The target was a bacterial DUF1801 domain-containing protein.

Target sequence: MTETRYGTFAELLADTNLEMRPVATALRELILDVHPEAVEVVRLGDRAATFGVGPKKMSEAHSYVLPYDNWVNLGFFWGANLDDPDSRLEGTGANMRHVKVRTLDEVADPTLRALIQEALAERQAAAGPTNGA

Starting antibody Fv, numbered sequentially along each chain: VH: EVQLVQSGAEVKKPGSSVKVSCKASGYTFDDYSISWVRQAPGQGLEWMGEIIPGFGDTYYAQKFQGRVTITADESTSTAYMELSSLRSEDTAVYYCARGPVFVGSPFEYWGQGTLVTVSS VL: NFMLTQPHSVSESPGKTVTISCTRSSGSIRDDAVQWYQQRPGSAPTTVIYRDYRRASGVPDRFSGSIDSSSNSASLTISGLKTEDEADYYCQSSDSSINVRVFGGGTKLTVL

Nothing here was measured; every structure and outcome came from a computational prediction.

## VL I98V

We begin in CDR-L3, where VL I98 rested against target T92, and the mutation I98V shortened it by one carbon. Predicted binding was about the same. Valine only grazed T92, and a salt bridge from VL R54 to target D69 disappeared, apparently at little cost. Isoleucine stayed.

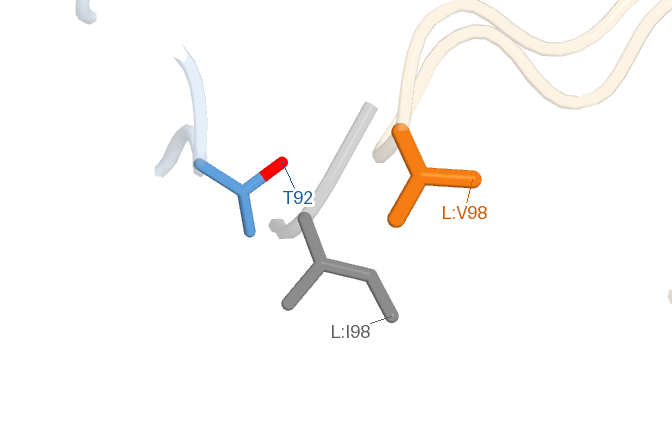
VL I98V beside target T92, with the old side chain in gray, the new one in orange and the target in blue. These views use one predicted model apiece and draw its polar contacts as dashes; the text follows the consensus of the predictions, so the two can differ.

## VH I52V

In CDR-H2, VH I52V made the same trim to a residue that lightly brushed target M58 and M96. The predicted effect was neutral. Valine kept only the faint touch on M58, suggesting that the extra carbon contributed little. The starting sequence remained the working design.

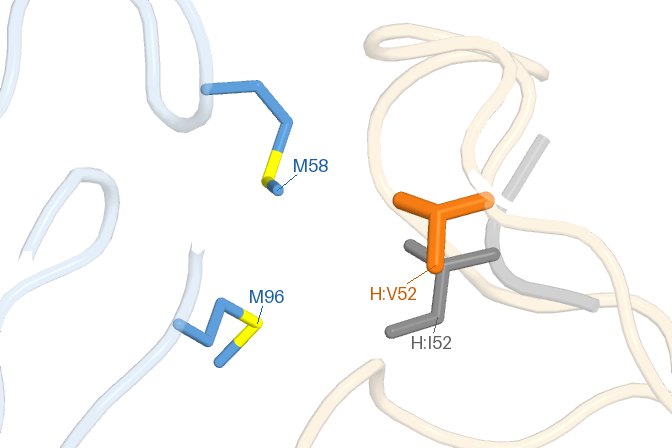
VH I52V with target M58 and M96.

## VH G104N

Now to CDR-H3, where VH G104N added a side chain to a glycine that just reached target Y68. This was predicted to improve binding. Asparagine lay against Y68, and VL D31 gained contact with target W71. The amide probably filled space beside the aromatic ring, and replacing glycine may also have steadied the loop. The mutation was carried forward.

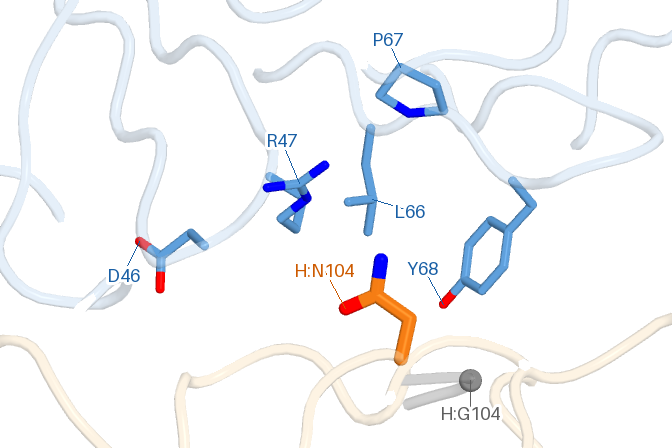
VH G104N with target D46, R47, L66, P67 and Y68.

## VH F55W

VH F55, in CDR-H2, sat in a largely hydrophobic patch formed by target M58, F77, W78, N95 and M96. Enlarging its ring with F55W was predicted to destabilize the complex. Tryptophan held on to only M58 and W78, and nearby VH D57 lost its packing against target N95. The double ring was likely too bulky to settle into the patch, and it was not kept.

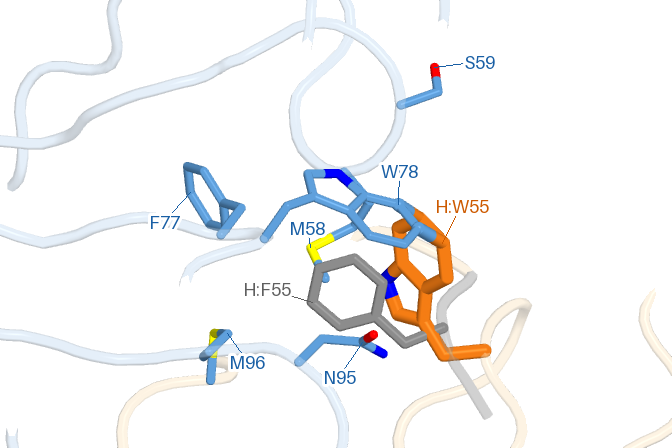
VH F55W among target M58, F77, W78, N95 and M96.

## VH F102Y

VH F102Y added a hydroxyl to a CDR-H3 ring surrounded by target D46, A48, Y64, L66 and F77. Predicted binding was stronger. Tyrosine retained all those neighbors, and among several shifts elsewhere, the VH P100 backbone gained a hydrogen bond to target K57. The hydroxyl had no evident bonding partner, so the benefit may have come from how the loop was seated. VH Y102 joined the working design.

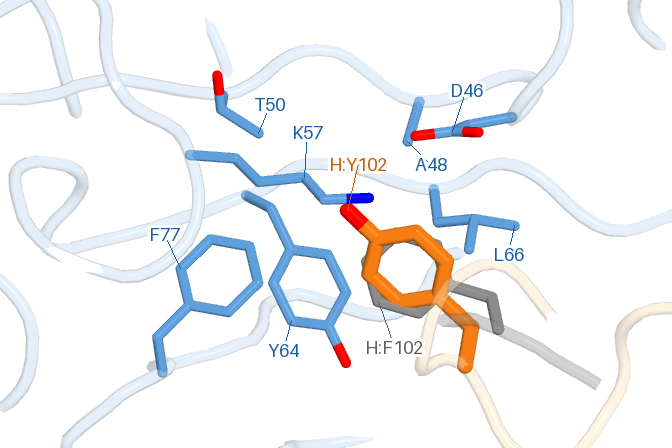
VH F102Y with target D46, A48, K57, Y64, L66 and F77.

## VH D57N

Back in CDR-H2, VH D57 lay along target G93, A94 and N95, hydrogen bonding to the backbone of A94, N95 and M96 and to the N95 side chain. D57N, which removed the charge but preserved the shape, was predicted to impair binding. Of those contacts, only the bond to the N95 side chain survived. A carboxylate accepts hydrogen bonds through both oxygens, which probably suited the backbone NH groups of this target loop. Aspartate stayed.

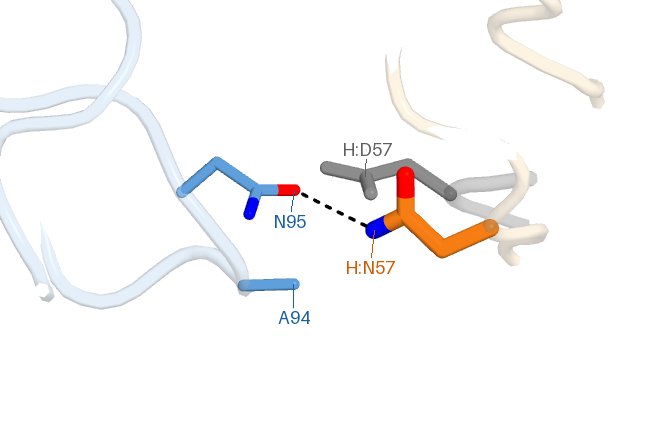
VH D57N near target A94 and N95, with the old binder laid onto the new pose.

## VH F55L

VH F55L put a smaller, branched side chain in place of the ring touching target M58, F77, W78, N95 and M96. The predicted effect was positive. Leucine still reached the methionines and both aromatics, while its backbone now hydrogen bonded to N95. It seems to have supplied the hydrophobic contact with less crowding, and it entered the working design.

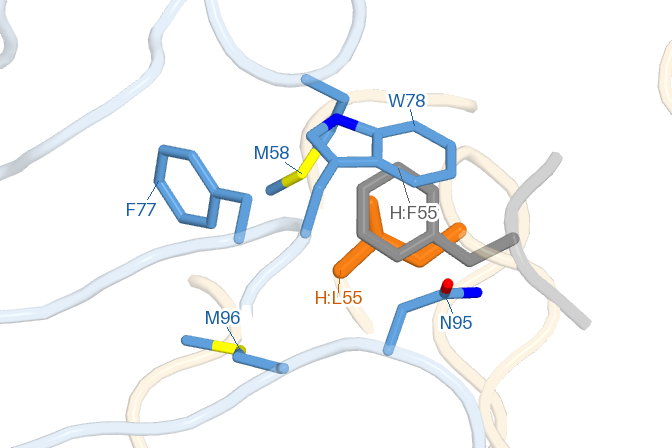
VH F55L among target M58, F77, W78, N95 and M96.

## VL R30K

In CDR-L1, VL R30 had by now formed a hydrogen bond to target N70. R30K exchanged one positive side chain for another and left predicted binding essentially unchanged. Lysine merely skimmed target N70 and W71, so that bond was probably dispensable. The working design kept arginine.

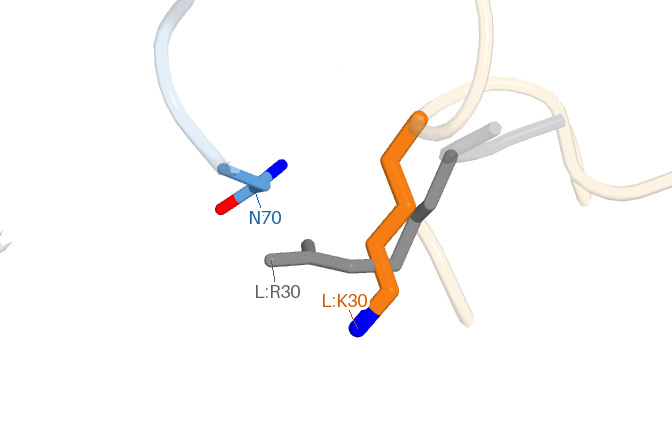
VL R30K beside target N70.

## VH D57S

VH D57S placed a short hydroxyl side chain where aspartate gripped the target loop from G93 to M96. This variant was predicted to diminish binding. Serine bonded to target N95 but lost the packing and the backbone hydrogen bonds. As with asparagine, polarity alone appeared insufficient, and the mutation was dropped.

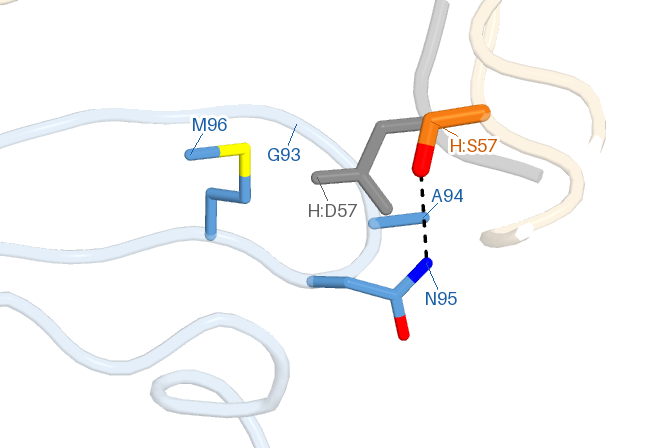
VH D57S with target G93, A94, N95 and M96.

## VH D57R

VH D57R lengthened that same side chain and reversed the charge facing the backbone of target A94, N95 and M96. Predicted binding was far weaker. The variant could not be placed reliably on the target, so there were no new contacts to interpret. A long hydrogen bond donor would plausibly fit poorly where a compact acceptor had been. Aspartate again remained.

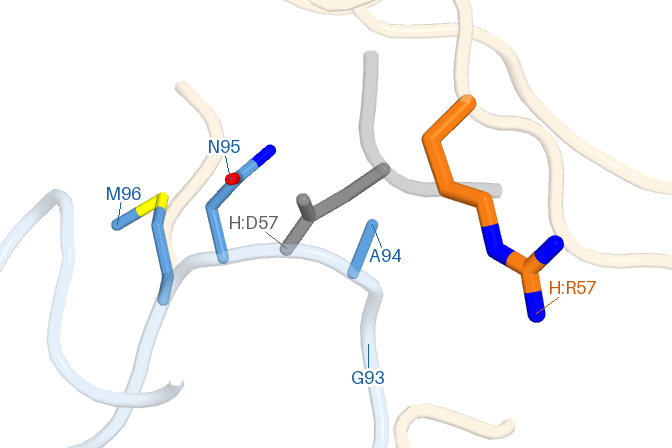
VH D57R with target G93, A94, N95 and M96.

## VH Y27R

Over in CDR-H1, VH Y27R introduced a positive charge where tyrosine had glancing contact with target E3. The prediction hardly moved. Arginine found no lasting partner, while VL D31 and D32 lost salt bridges to target R102 and K100, respectively. The contacts did not explain why those losses were tolerated. Tyrosine was retained.

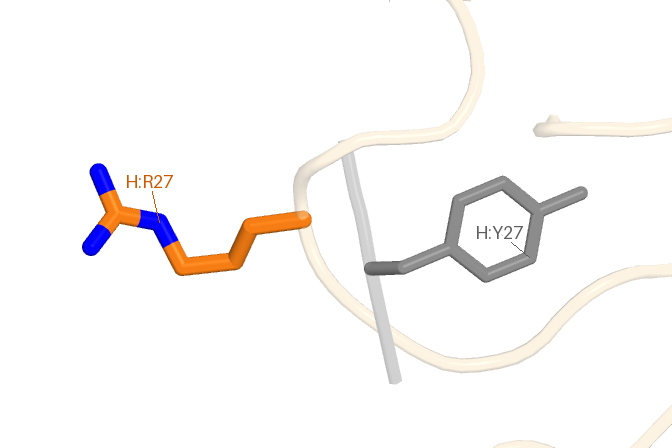
VH Y27R, with the old binder laid onto the new pose and no target residue near enough to draw.

## VH R98K

At the base of CDR-H3, VH R98 also only brushed target E3. The conservative mutation R98K was predicted neither to improve nor to impair binding. Lysine made no consistent target contact, which suggested a peripheral role in the interface, and the working design stood.

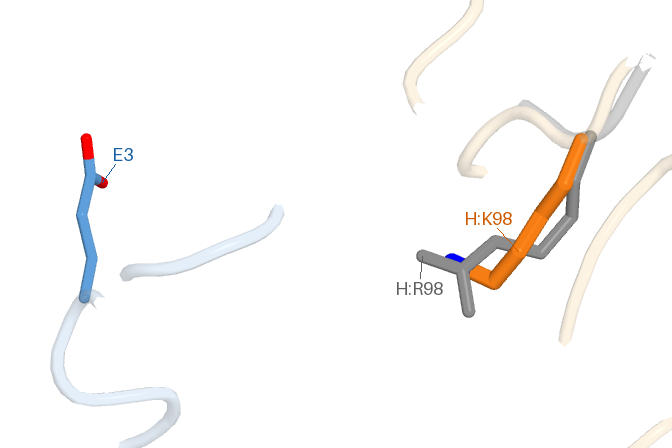
VH R98K near target E3.

## VH L55Q

VH L55Q put a polar amide where leucine nestled among target M58, F77, W78 and M96. The predicted effect was negative. Glutamine touched M58, W78 and N95 and hydrogen bonded to the F77 backbone, but no longer packed against F77 or M96. The new bond probably did not repay the cost of burying an amide among oily side chains. Leucine stayed.

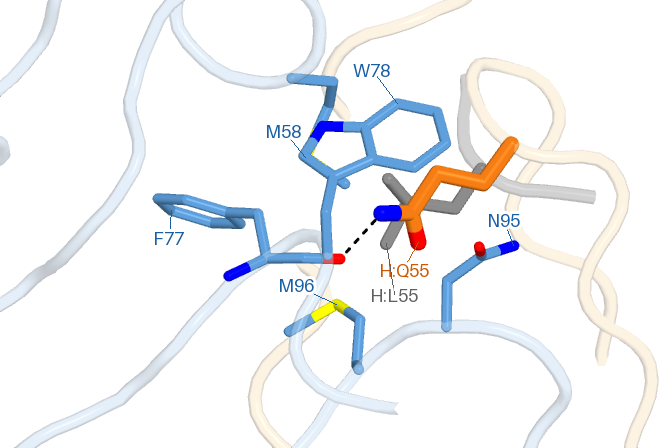
VH L55Q among target M58, F77, W78, N95 and M96.

## VH T28I

VH T28I made a CDR-H1 position more hydrophobic, replacing a threonine that had no persistent contact with the target. Predicted binding held level. Isoleucine did not engage the target either, presumably because it lay outside the contact surface, and it was not adopted.

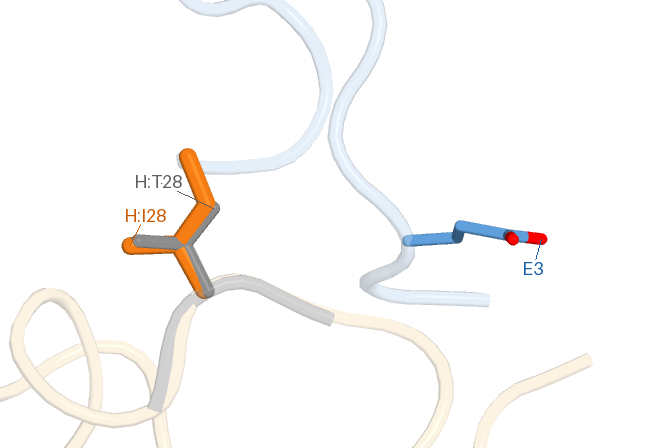
VH T28I with target E3.

## VL A33V

In CDR-L1, VL A33V added two methyl groups to an alanine that scarcely reached target Y68 and W71. The mutation was predicted to stabilize the complex. Valine pressed against both aromatic residues, likely filling a small hydrophobic gap, although the hydrogen bond from VL R30 to target N70 was lost. VL V33 became part of the working design.

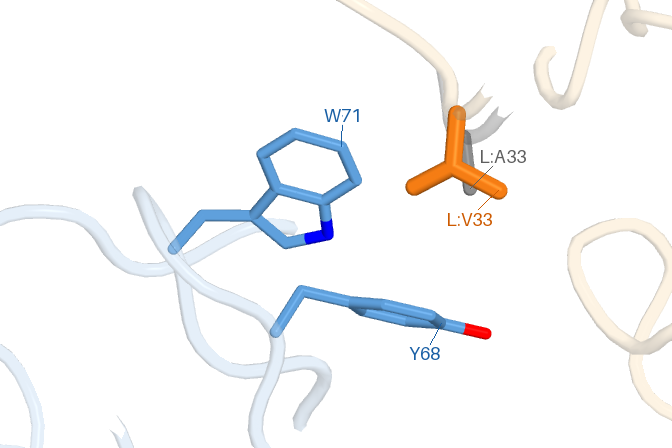
VL A33V beside target Y68 and W71.

## VH L55F

VH L55F restored phenylalanine where leucine contacted target M58, F77, W78 and M96 and bonded through its backbone to N95. Predicted binding was weaker. The ring covered the whole patch, but the backbone bond was gone, as was contact between VH Y102 and target M96. This agreed with the earlier comparison and again suggested that the smaller side chain fit more comfortably. Leucine was kept.

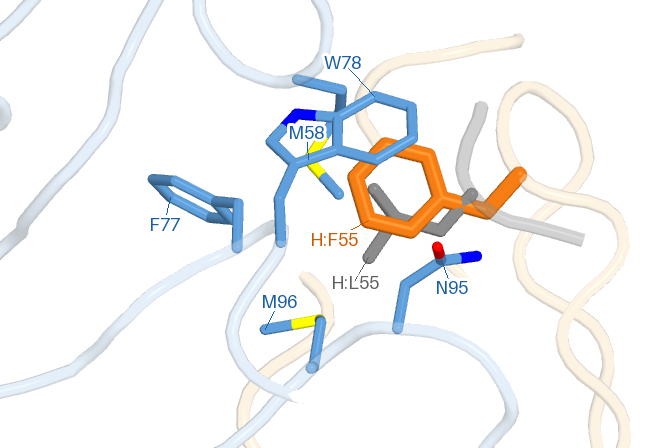
VH L55F among target M58, F77, W78, N95 and M96.

## The design and its target

The best design in the series combined VH F55L/F102Y/G104N with VL A33V, and its predicted binding was far stronger than that of the start.

Final sequence: VH: EVQLVQSGAEVKKPGSSVKVSCKASGYTFDDYSISWVRQAPGQGLEWMGEIIPGLGDTYYAQKFQGRVTITADESTSTAYMELSSLRSEDTAVYYCARGPVYVNSPFEYWGQGTLVTVSS VL: NFMLTQPHSVSESPGKTVTISCTRSSGSIRDDVVQWYQQRPGSAPTTVIYRDYRRASGVPDRFSGSIDSSSNSASLTISGLKTEDEADYYCQSSDSSINVRVFGGGTKLTVL

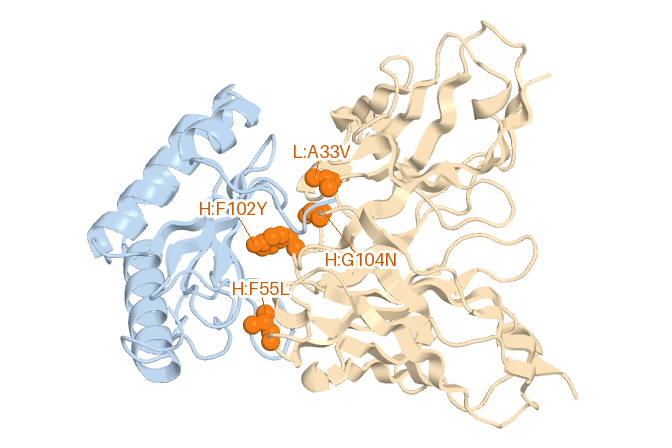
The whole final complex, with the target in pale blue, the binder in pale orange and the side chains that differ from the start as orange spheres.

So what did this target want from a binder? In CDR-H2, the predictions favored aspartate at VH 57 to hydrogen bond with the backbone of target A94 to M96. Close by, they favored a medium-sized hydrophobic residue, leucine, at VH 55 against target M58, F77, W78 and M96. In CDR-H3, they preferred tyrosine to phenylalanine at VH 102, on the surface around target Y64, L66 and F77. Around target Y68 and W71, they rewarded modest added bulk, with asparagine at VH 104 and valine at VL 33.

The final model also paired VL D31, D32 and R54 with oppositely charged target residues, though those positions were never varied. The mutations tried at VH 27, 28, 52 and 98 and at VL 30 and 98 made little predicted difference. What the predictions argued against was an aromatic ring or a polar amide at VH 55, and removing or, above all, reversing the negative charge at VH 57.